# A minibinder against an aromatic patch on a Rhodobacterales monooxygenase

A tryptophan on one helix was the most distinctive residue of the site studied on this Rhodobacterales monooxygenase. It lay among other aromatic side chains, bordered by arginines and aspartates. A 91-residue minibinder faced this patch with three strands and their adjoining loops. All structures and binding effects described here came from computational prediction, and none was measured.

Target sequence: MILALVQIPLSGPKRDHDAVAAQSLVSARFFRAVPGLRRKYYLNSEQGGGGVYEFATREDALAWFDGGWADWMQGRFGARPVLTLFDVPVVLDNVAAEVRVDGATVTPDWPEPPDEALARARPGWPLPTADQ

Starting binder: MSEEIFSEEEFDKLKEHLKERYKEIAKKLGDNTVVMVPYGDLLFFISKAGVLVKPLSKEAREKGKIKVTDEMIEELLKAMDEEAAEAVKNE

In silico complex, binder last:
């Protein structure tokens, strides 16, 4: 699994939340069909915008971000996007109550507390379930 | 660019039609407008920066180059007008 972080540094005031949401939904309508795209976060901040893309494979991510994508984005926004691709060896998903290693759900053998003094100083360490 | 999908000459022809129609849309909606148009398993992005095309299927990635036809041009221009009209409704 690949996480693609796109950052678009924009000057000026933070874009309006509802306007970004509306514009994002126009895009999301079509992005449902993007090959290998499992999840996309549409981002807004004081320092600009961007997206976080979860792709099933590096091939799918590179196919999306190849060609003239960066040049087109720079022409569209007036700033060049910064793209970083991350391998994602582990996902902790507390909503699904899952841990995935290389995309496979596992039941981890959680480590022992570091020592008895630390265990006493940190109530509930370690935390074995998401319902805590 | 979109040369993986079209020959350079075919894409240049297509771009000219889409850019001309975009200018008319931008007069009404502003030049920061982006028009997104699906055509089969291709997705077109049209803005002041020009035209970007991305495949929406693994088959479209692996197909040979697509020939641009008058029918394709007409369908894309119509779809651009429909997407622009939808954007006005959502203002």
């Amino acid at each position: 699994m690949i996480l693609a972080l796109v950052q678009i540094p924009l000057s000026g005031p933070k874009r309006d939340h509802d306007a970004v949401a509306a514009q994002s939904l126009v895009s999301a309508r079509f992005f449902r069909a993007v090959p290998g795209l499992r999840r996309k976060y549409y981002l807004n901040s004081e320092q600009g915008g961007g997206g976080v893309y979860e792709f099933a494979t590096r091939e799918d991510a590179l196919a999306w971000f190849d060609g003239g994508w960066a040049d087109w984005m720079q022409g569209r926004f007036g700033a060049r996007p910064v793209l970083t691709l991350f391998d994602v060896p582990v996902v902790l998903d507390n909503v699904a109550a899952e841990v995935r290693v290389d995309g496979a759900t596992v039941t981890p053998d959680w480590p022992e507390p570091p020592d008895e003094a630390l265990a006493r100083a940190r109530p509930g360490w370690p935390l074995p379930t998401a319902d805590q | 660019m979109s040369e993986e999908i079209f020959s350079e000459e075919e894409f240049d022809k297509l771009k000219e039609h889409l850019k001309e129609r975009y200018k008319e849309i931008a007069k009404k909606l502003g030049d920061n407008t982006v028009v997104m148009v699906p055509y089969g398993d291709l997705l077109f992005f049209i803005s002041k920066a020009g035209v970007l095309v991305k495949p929406l299927s693994k088959e479209a990635r692996e197909k040979g180059k697509i020939k641009v036809t008058d029918e394709m041009i007409e369908e894309l221009l119509k779809a651009m007008d429909e997407e622009a009209a939808e954007a006005v409704k959502n203002e």

Each design altered the parent sequence, meaning the most favorable binder up to that point, and was compared with it. All changes were in the binder.

## The loop over Trp72 and the strand beside Phe30

The first design, E4R+A49Q+V51R, was predicted to weaken binding greatly. Binder Ala49 had rested against target Trp72 and Gly75, with Val51 at the tryptophan's edge. Larger polar side chains may have crowded this region, but the complex could not be modelled reliably, so the cause remained uncertain.

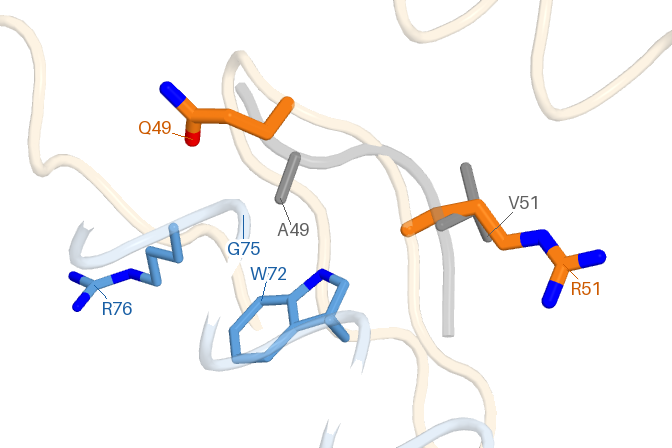
A49Q and V51R near target Trp72, Gly75 and Arg76, with old side chains in gray, new ones in orange and target residues in blue. The close-ups each come from a single predicted structure, whose polar contacts are dashed; some don't hold up in repeat predictions, and the text doesn't count them.

A49G was expected to enhance affinity and entered the parent sequence. Glycine only grazed the target helix, while binder Phe45 gained a backbone hydrogen bond to target Trp72. Removing the methyl group may have let the loop and adjacent strand settle more comfortably.

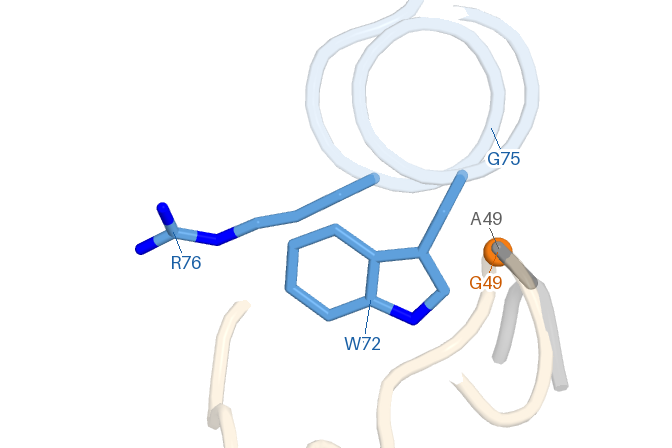
A49G beside target Trp72, Gly75 and Arg76.

P38Q, in the first strand, was predicted to strengthen binding and was carried forward. Glutamine lay against target Phe30 as proline had, while binder Leu43 gained contact with target Phe31, and binder Leu56 with target Val34. Proline lacks a backbone NH and often distorts strands, so its removal perhaps improved the sheet's fit.

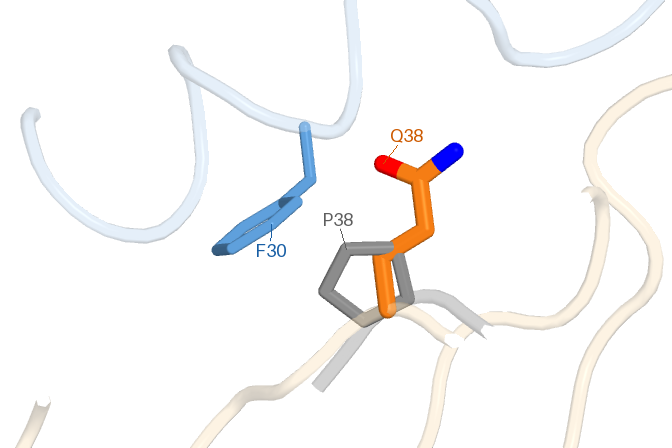
P38Q next to target Phe30.

E91Q left predicted affinity essentially unchanged and was not retained. Neither version of this terminal residue engaged the target consistently, and a new contact between binder Met36 and target Phe31 brought no evident benefit.

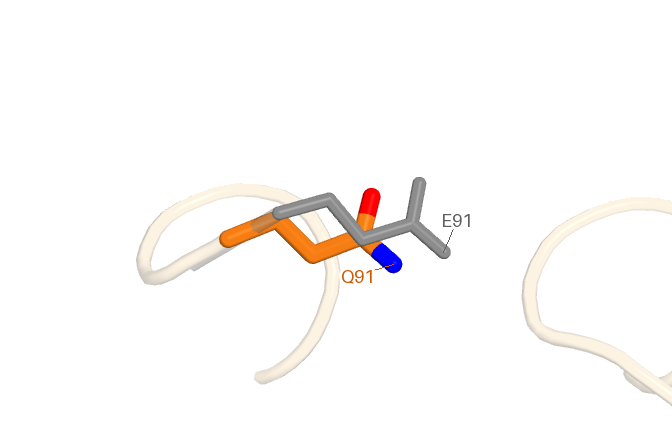
E91Q, with no target residue close enough to be drawn.

## The central strand and the edge near Trp64

I5F+F45M was expected to enhance affinity, and both changes were kept. Position 5 stayed clear of the interface. In the central strand, Met45 preserved phenylalanine's contacts with target Trp64 and Trp72 but lost that with Phe31. Binder Lys58 also formed a salt bridge to target Asp60, in place of Arg61. Flexible methionine may suit a surface of bulky rings, although neither change was tested alone.

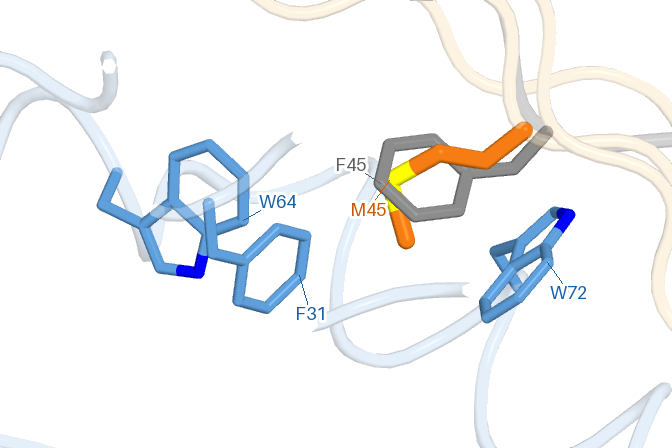
F45M among target Phe31, Trp64 and Trp72.

With V37H+K54M, binding was predicted to weaken. Position 37 remained marginal to target Phe30. Lys54, in the binder's third strand, had lain along target Trp64, hydrogen-bonded to its backbone and formed a salt bridge with Asp66. Methionine kept only the nonpolar contact, suggesting that the amino group mattered.

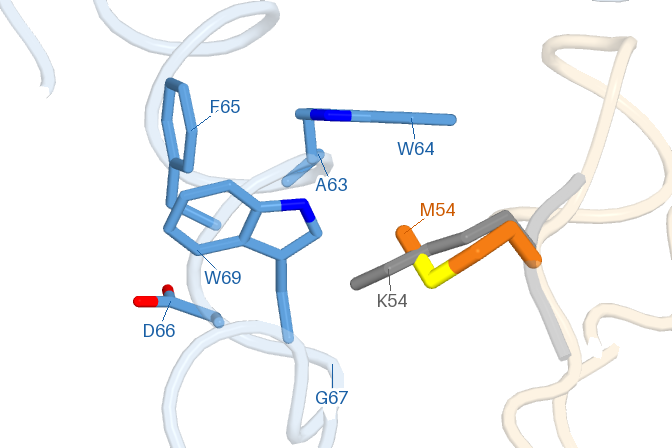
K54M near target Ala63, Trp64 and Asp66.

Y22W+P55A+K67E was predicted to strengthen binding and became the parent sequence. Only position 55 approached the target, brushing Pro35 before and after, so direct contacts did not explain the gain. Binder Lys54 added a hydrogen bond to the backbone of target Ala63 while losing its Asp66 salt bridge, and binder Arg61 paired with target Asp60 again. In this parent, Met45 also reached target Phe31.

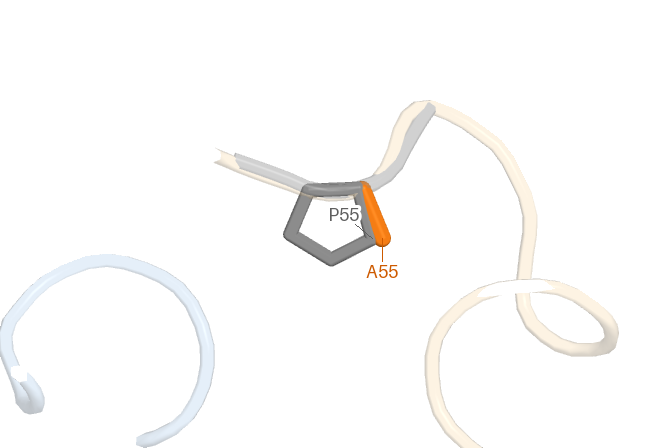
P55A, with no target residue close enough to be drawn.

## Across the aromatic patch

S47Y+L52F+R61H was expected to reduce affinity sharply. Binder Tyr47 touched target Gly75 instead of Arg76, Phe52 extended to target Gly68, and His61 gave up the Asp60 salt bridge. Binder Met45 lost target Phe31 and Trp64, as though the added rings had propped the sheet away.

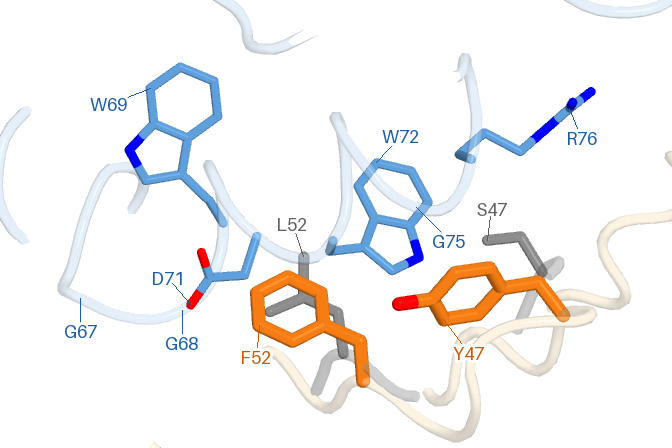
L52F and S47Y around target Trp69, Trp72 and Arg76.

A large drop in predicted affinity also followed E3T+V34K+L43Y. Position 3 made no lasting contact. Binder Lys34 hydrogen-bonded to target Ser27 but brought a positive charge close to Arg76, where valine had been neutral. Binder Tyr43 no longer reached target Phe31. Repulsion and poorer packing could both have contributed.

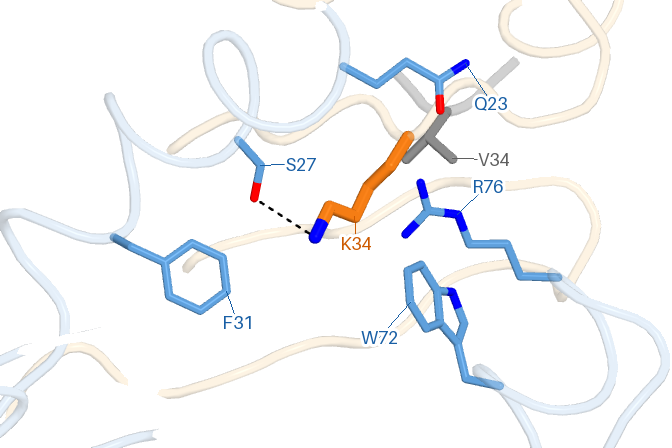
Binder change V34K near target Ser27, Trp72 and Arg76.

M36F+L43E+K54R was predicted to weaken binding considerably. Binder positions 36 and 43 both lost target Phe31, and glutamate placed a charge against the nonpolar ring of Phe30. Binder Arg54 retained hydrogen bonds to the target backbone at Trp64 and Asp66, though not Ala63. Its own effect could not be separated from the others.

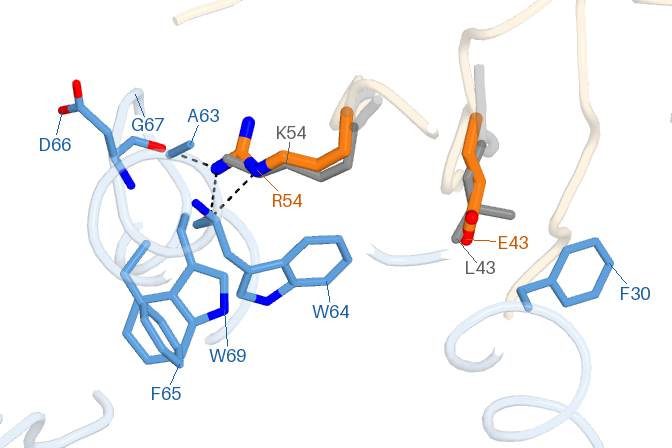
K54R and L43E near target Trp64, Asp66 and Phe30.

A55L+L56I was expected to reduce affinity. Position 55 remained peripheral, and binder Ile56 met target Ala33 and Val34 just as leucine had. Further along, binder Lys58 lost target Pro35, and Arg61 lost Asp60 and Ala63. The altered side chains may have shifted the binder's following helix.

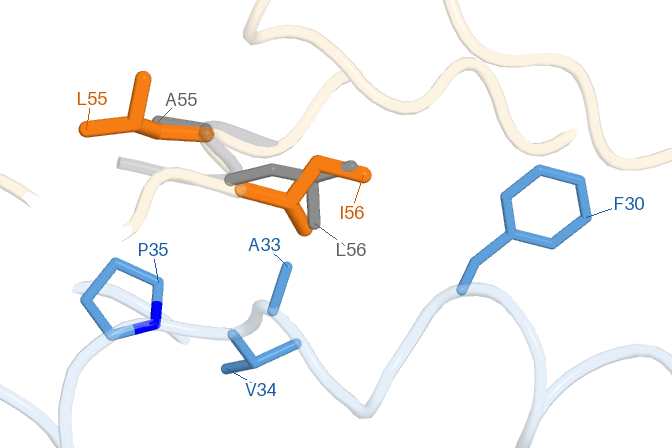
L56I and A55L beside target Ala33, Val34 and Pro35.

For S47W, the prediction was much weaker binding. Serine had fitted against target Trp72 and Arg76, whereas tryptophan left Arg76 for Asp71 and Gly75. Binder Met45 lost its backbone hydrogen bond to Trp72, and both it and Leu43 lost target Phe31. Together with the earlier tyrosine, this suggested too little room for a ring.

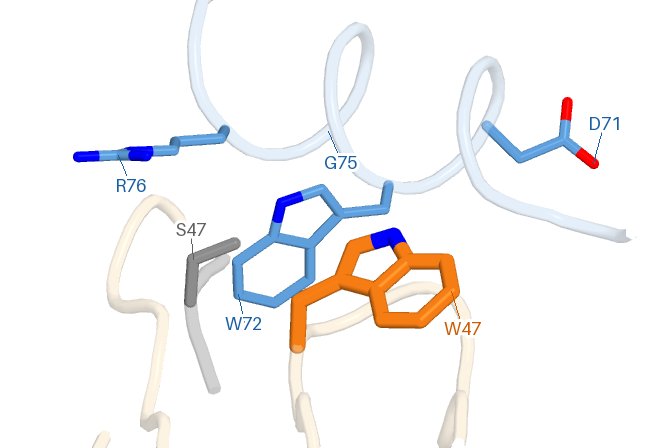
S47W against target Asp71, Trp72 and Gly75.

## The Phe30–Phe31 face and its borders

L43M was predicted to weaken binding despite conserving hydrophobicity. Methionine kept target Phe30 but exchanged Phe31 for Trp64, and binder Met45 lost Phe31 too. Leucine's branched shape apparently fitted the paired phenylalanines better.

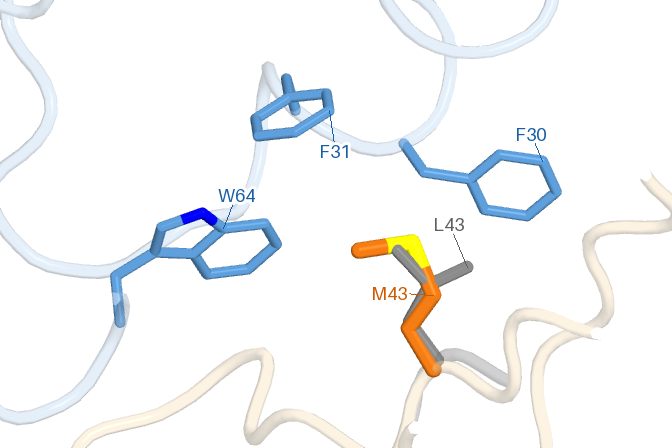
L43M among target Phe30, Phe31 and Trp64.

L43Y+K54I was expected to reduce affinity severely. It replaced both the leucine over target Phe30 and Phe31 and the lysine that bonded to the target backbone. No dependable binding arrangement emerged, so the new contacts could not be assessed.

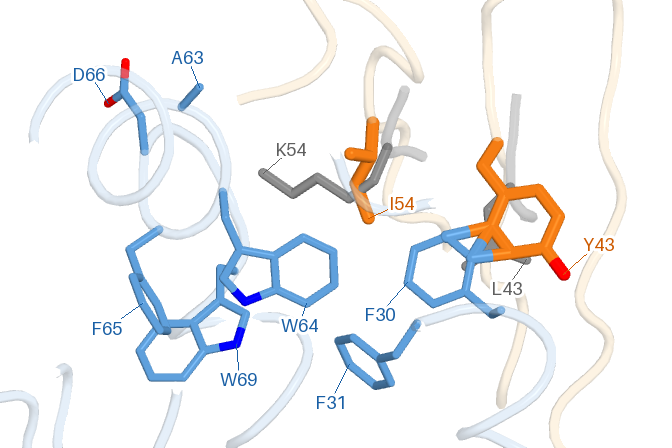
K54I and L43Y near target Phe30, Phe31 and Trp64.

On its own, M36F was predicted to weaken binding markedly. Methionine had spanned target Ser27, Phe30 and Phe31, whereas phenylalanine reached Val26 at the expense of Phe31. Binder Met45 again lost Phe31. The rigid ring probably could not follow methionine's path, which might also explain much of the loss with M36F+L43E+K54R.

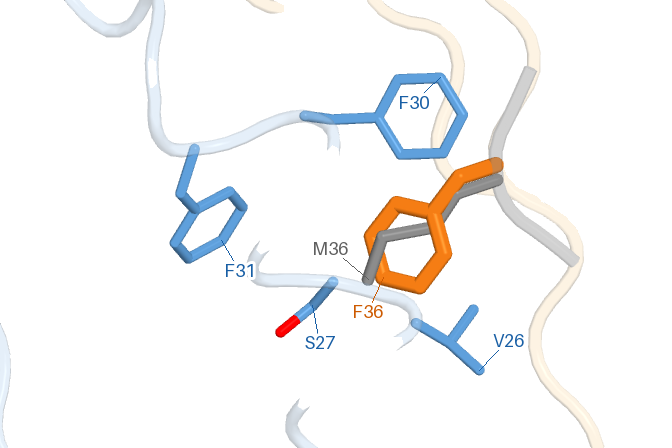
M36F beside target Val26, Ser27, Phe30 and Phe31.

Predicted affinity fell steeply with L43I+K54V+L56N. Binder Ile43 lost target Phe31, Val54 could not replace lysine's hydrogen bonds, and Asn56 lost target Val34. These shortfalls at separate parts of the interface may have added up.

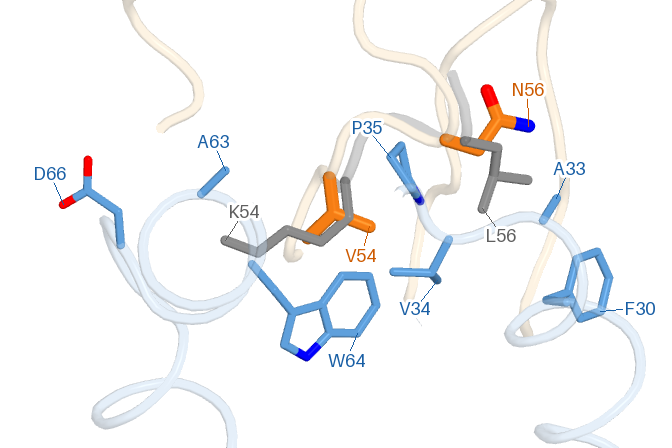
K54V and L56N near target Trp64, Ala33 and Val34.

K54Y was expected to reduce affinity substantially. Tyrosine still lay against target Trp64 and hydrogen-bonded to its backbone, but the bonds to Ala63 and Asp66 disappeared, as did binder Met45's contact with Trp64. A hydroxyl on a stiff ring seemed a poor substitute for a flexible ammonium group able to serve several carbonyls.

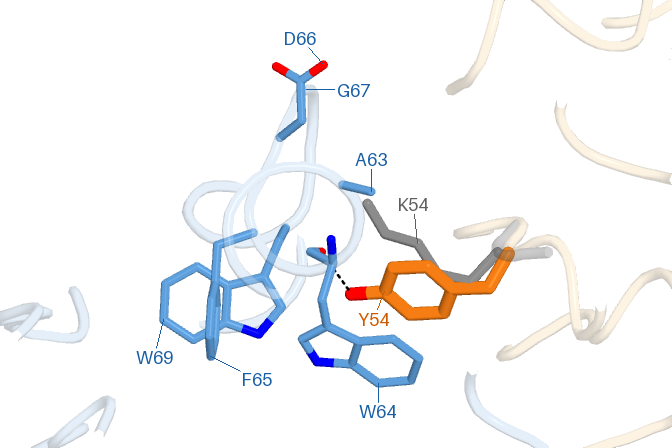
K54Y near target Ala63, Trp64 and Asp66.

L56Q was predicted to weaken binding. Glutamine gained a hydrogen bond to the backbone of target Phe30 and kept Ala33, but lost target Val34. The polar bond evidently did not repay the lost hydrophobic contact.

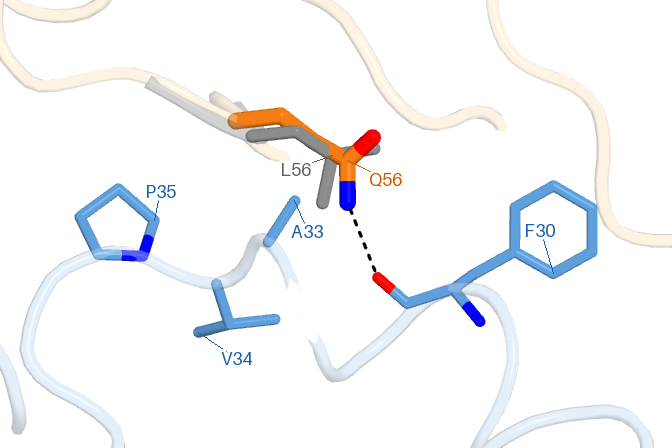
L56Q beside target Phe30, Ala33 and Val34.

## The loop beside Gly75

With E3I+I46M+G49E, affinity was expected to fall greatly. Position 3 stayed off the target, and position 46 only skimmed Trp72. Binder Glu49 pressed against target Gly75, while Ser47 lost target Arg76 and Met45 lost Phe31 and Trp64. Crowding at position 49 would be consistent with the alanine and glutamine results, although this design did not isolate it.

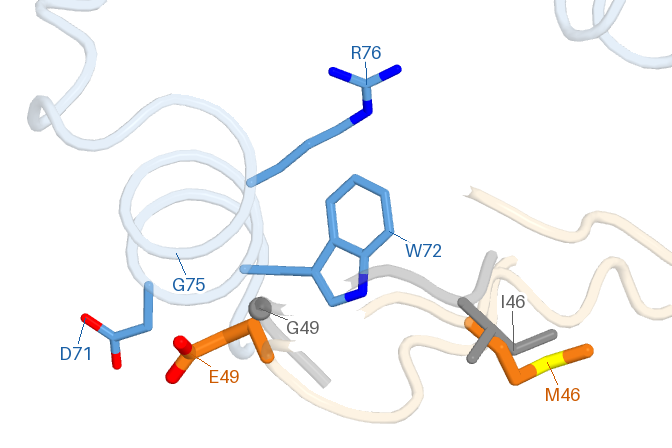
G49E and I46M near target Trp72, Gly75 and Arg76.

## The resulting interface

The best design overall combined I5F+Y22W+P38Q+F45M+A49G+P55A+K67E. It was predicted to bind far more strongly than the starting sequence, with a confidently modelled interface.

Final binder: MSEEFFSEEEFDKLKEHLKERWKEIAKKLGDNTVVMVQYGDLLFMISKGGVLVKALSKEAREKGKIEVTDEMIEELLKAMDEEAAEAVKNE

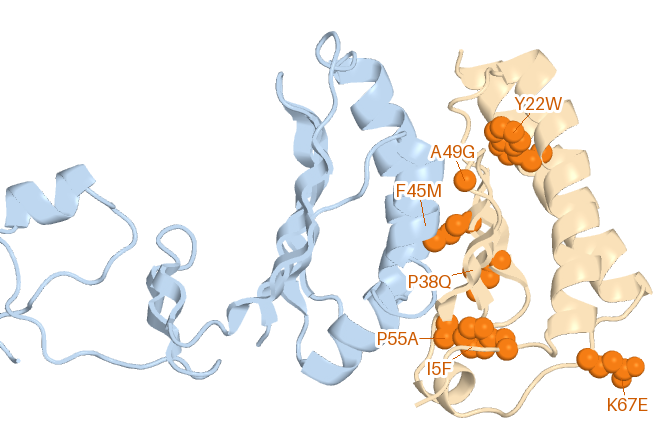
The final complex, with the target in pale blue, the binder in pale orange and side chains differing from the start as orange spheres.

The predictions favored aliphatic side chains against the target's aromatic rings. Binder Met36 and Leu43 covered target Phe30 and Phe31, with Gln38 preferred to proline beside them, while Met45 spanned Phe31, Trp64 and Trp72. Binder Val34 and Leu52 flanked target Trp72, and Leu56 supplied nonpolar contact to target Ala33 and Val34. The loop over Trp72 was best served by small residues, Ser47 and Gly49, with binder Gly50 and Met45 making backbone hydrogen bonds to that tryptophan.

At the polar rim, the predictions favored Lys54 for bonding to the target backbone at Ala63, Trp64 and Asp66. Binder Arg61 and Glu83 paired with target Asp60 and Arg29, respectively, although neither was tested alone. The models argued against rings at binder positions 36, 47 and 54, any tested replacement of Leu43, and polar residues at 56. Less certainly, they disfavored long side chains at 49 and a positive charge at 34, near target Arg76.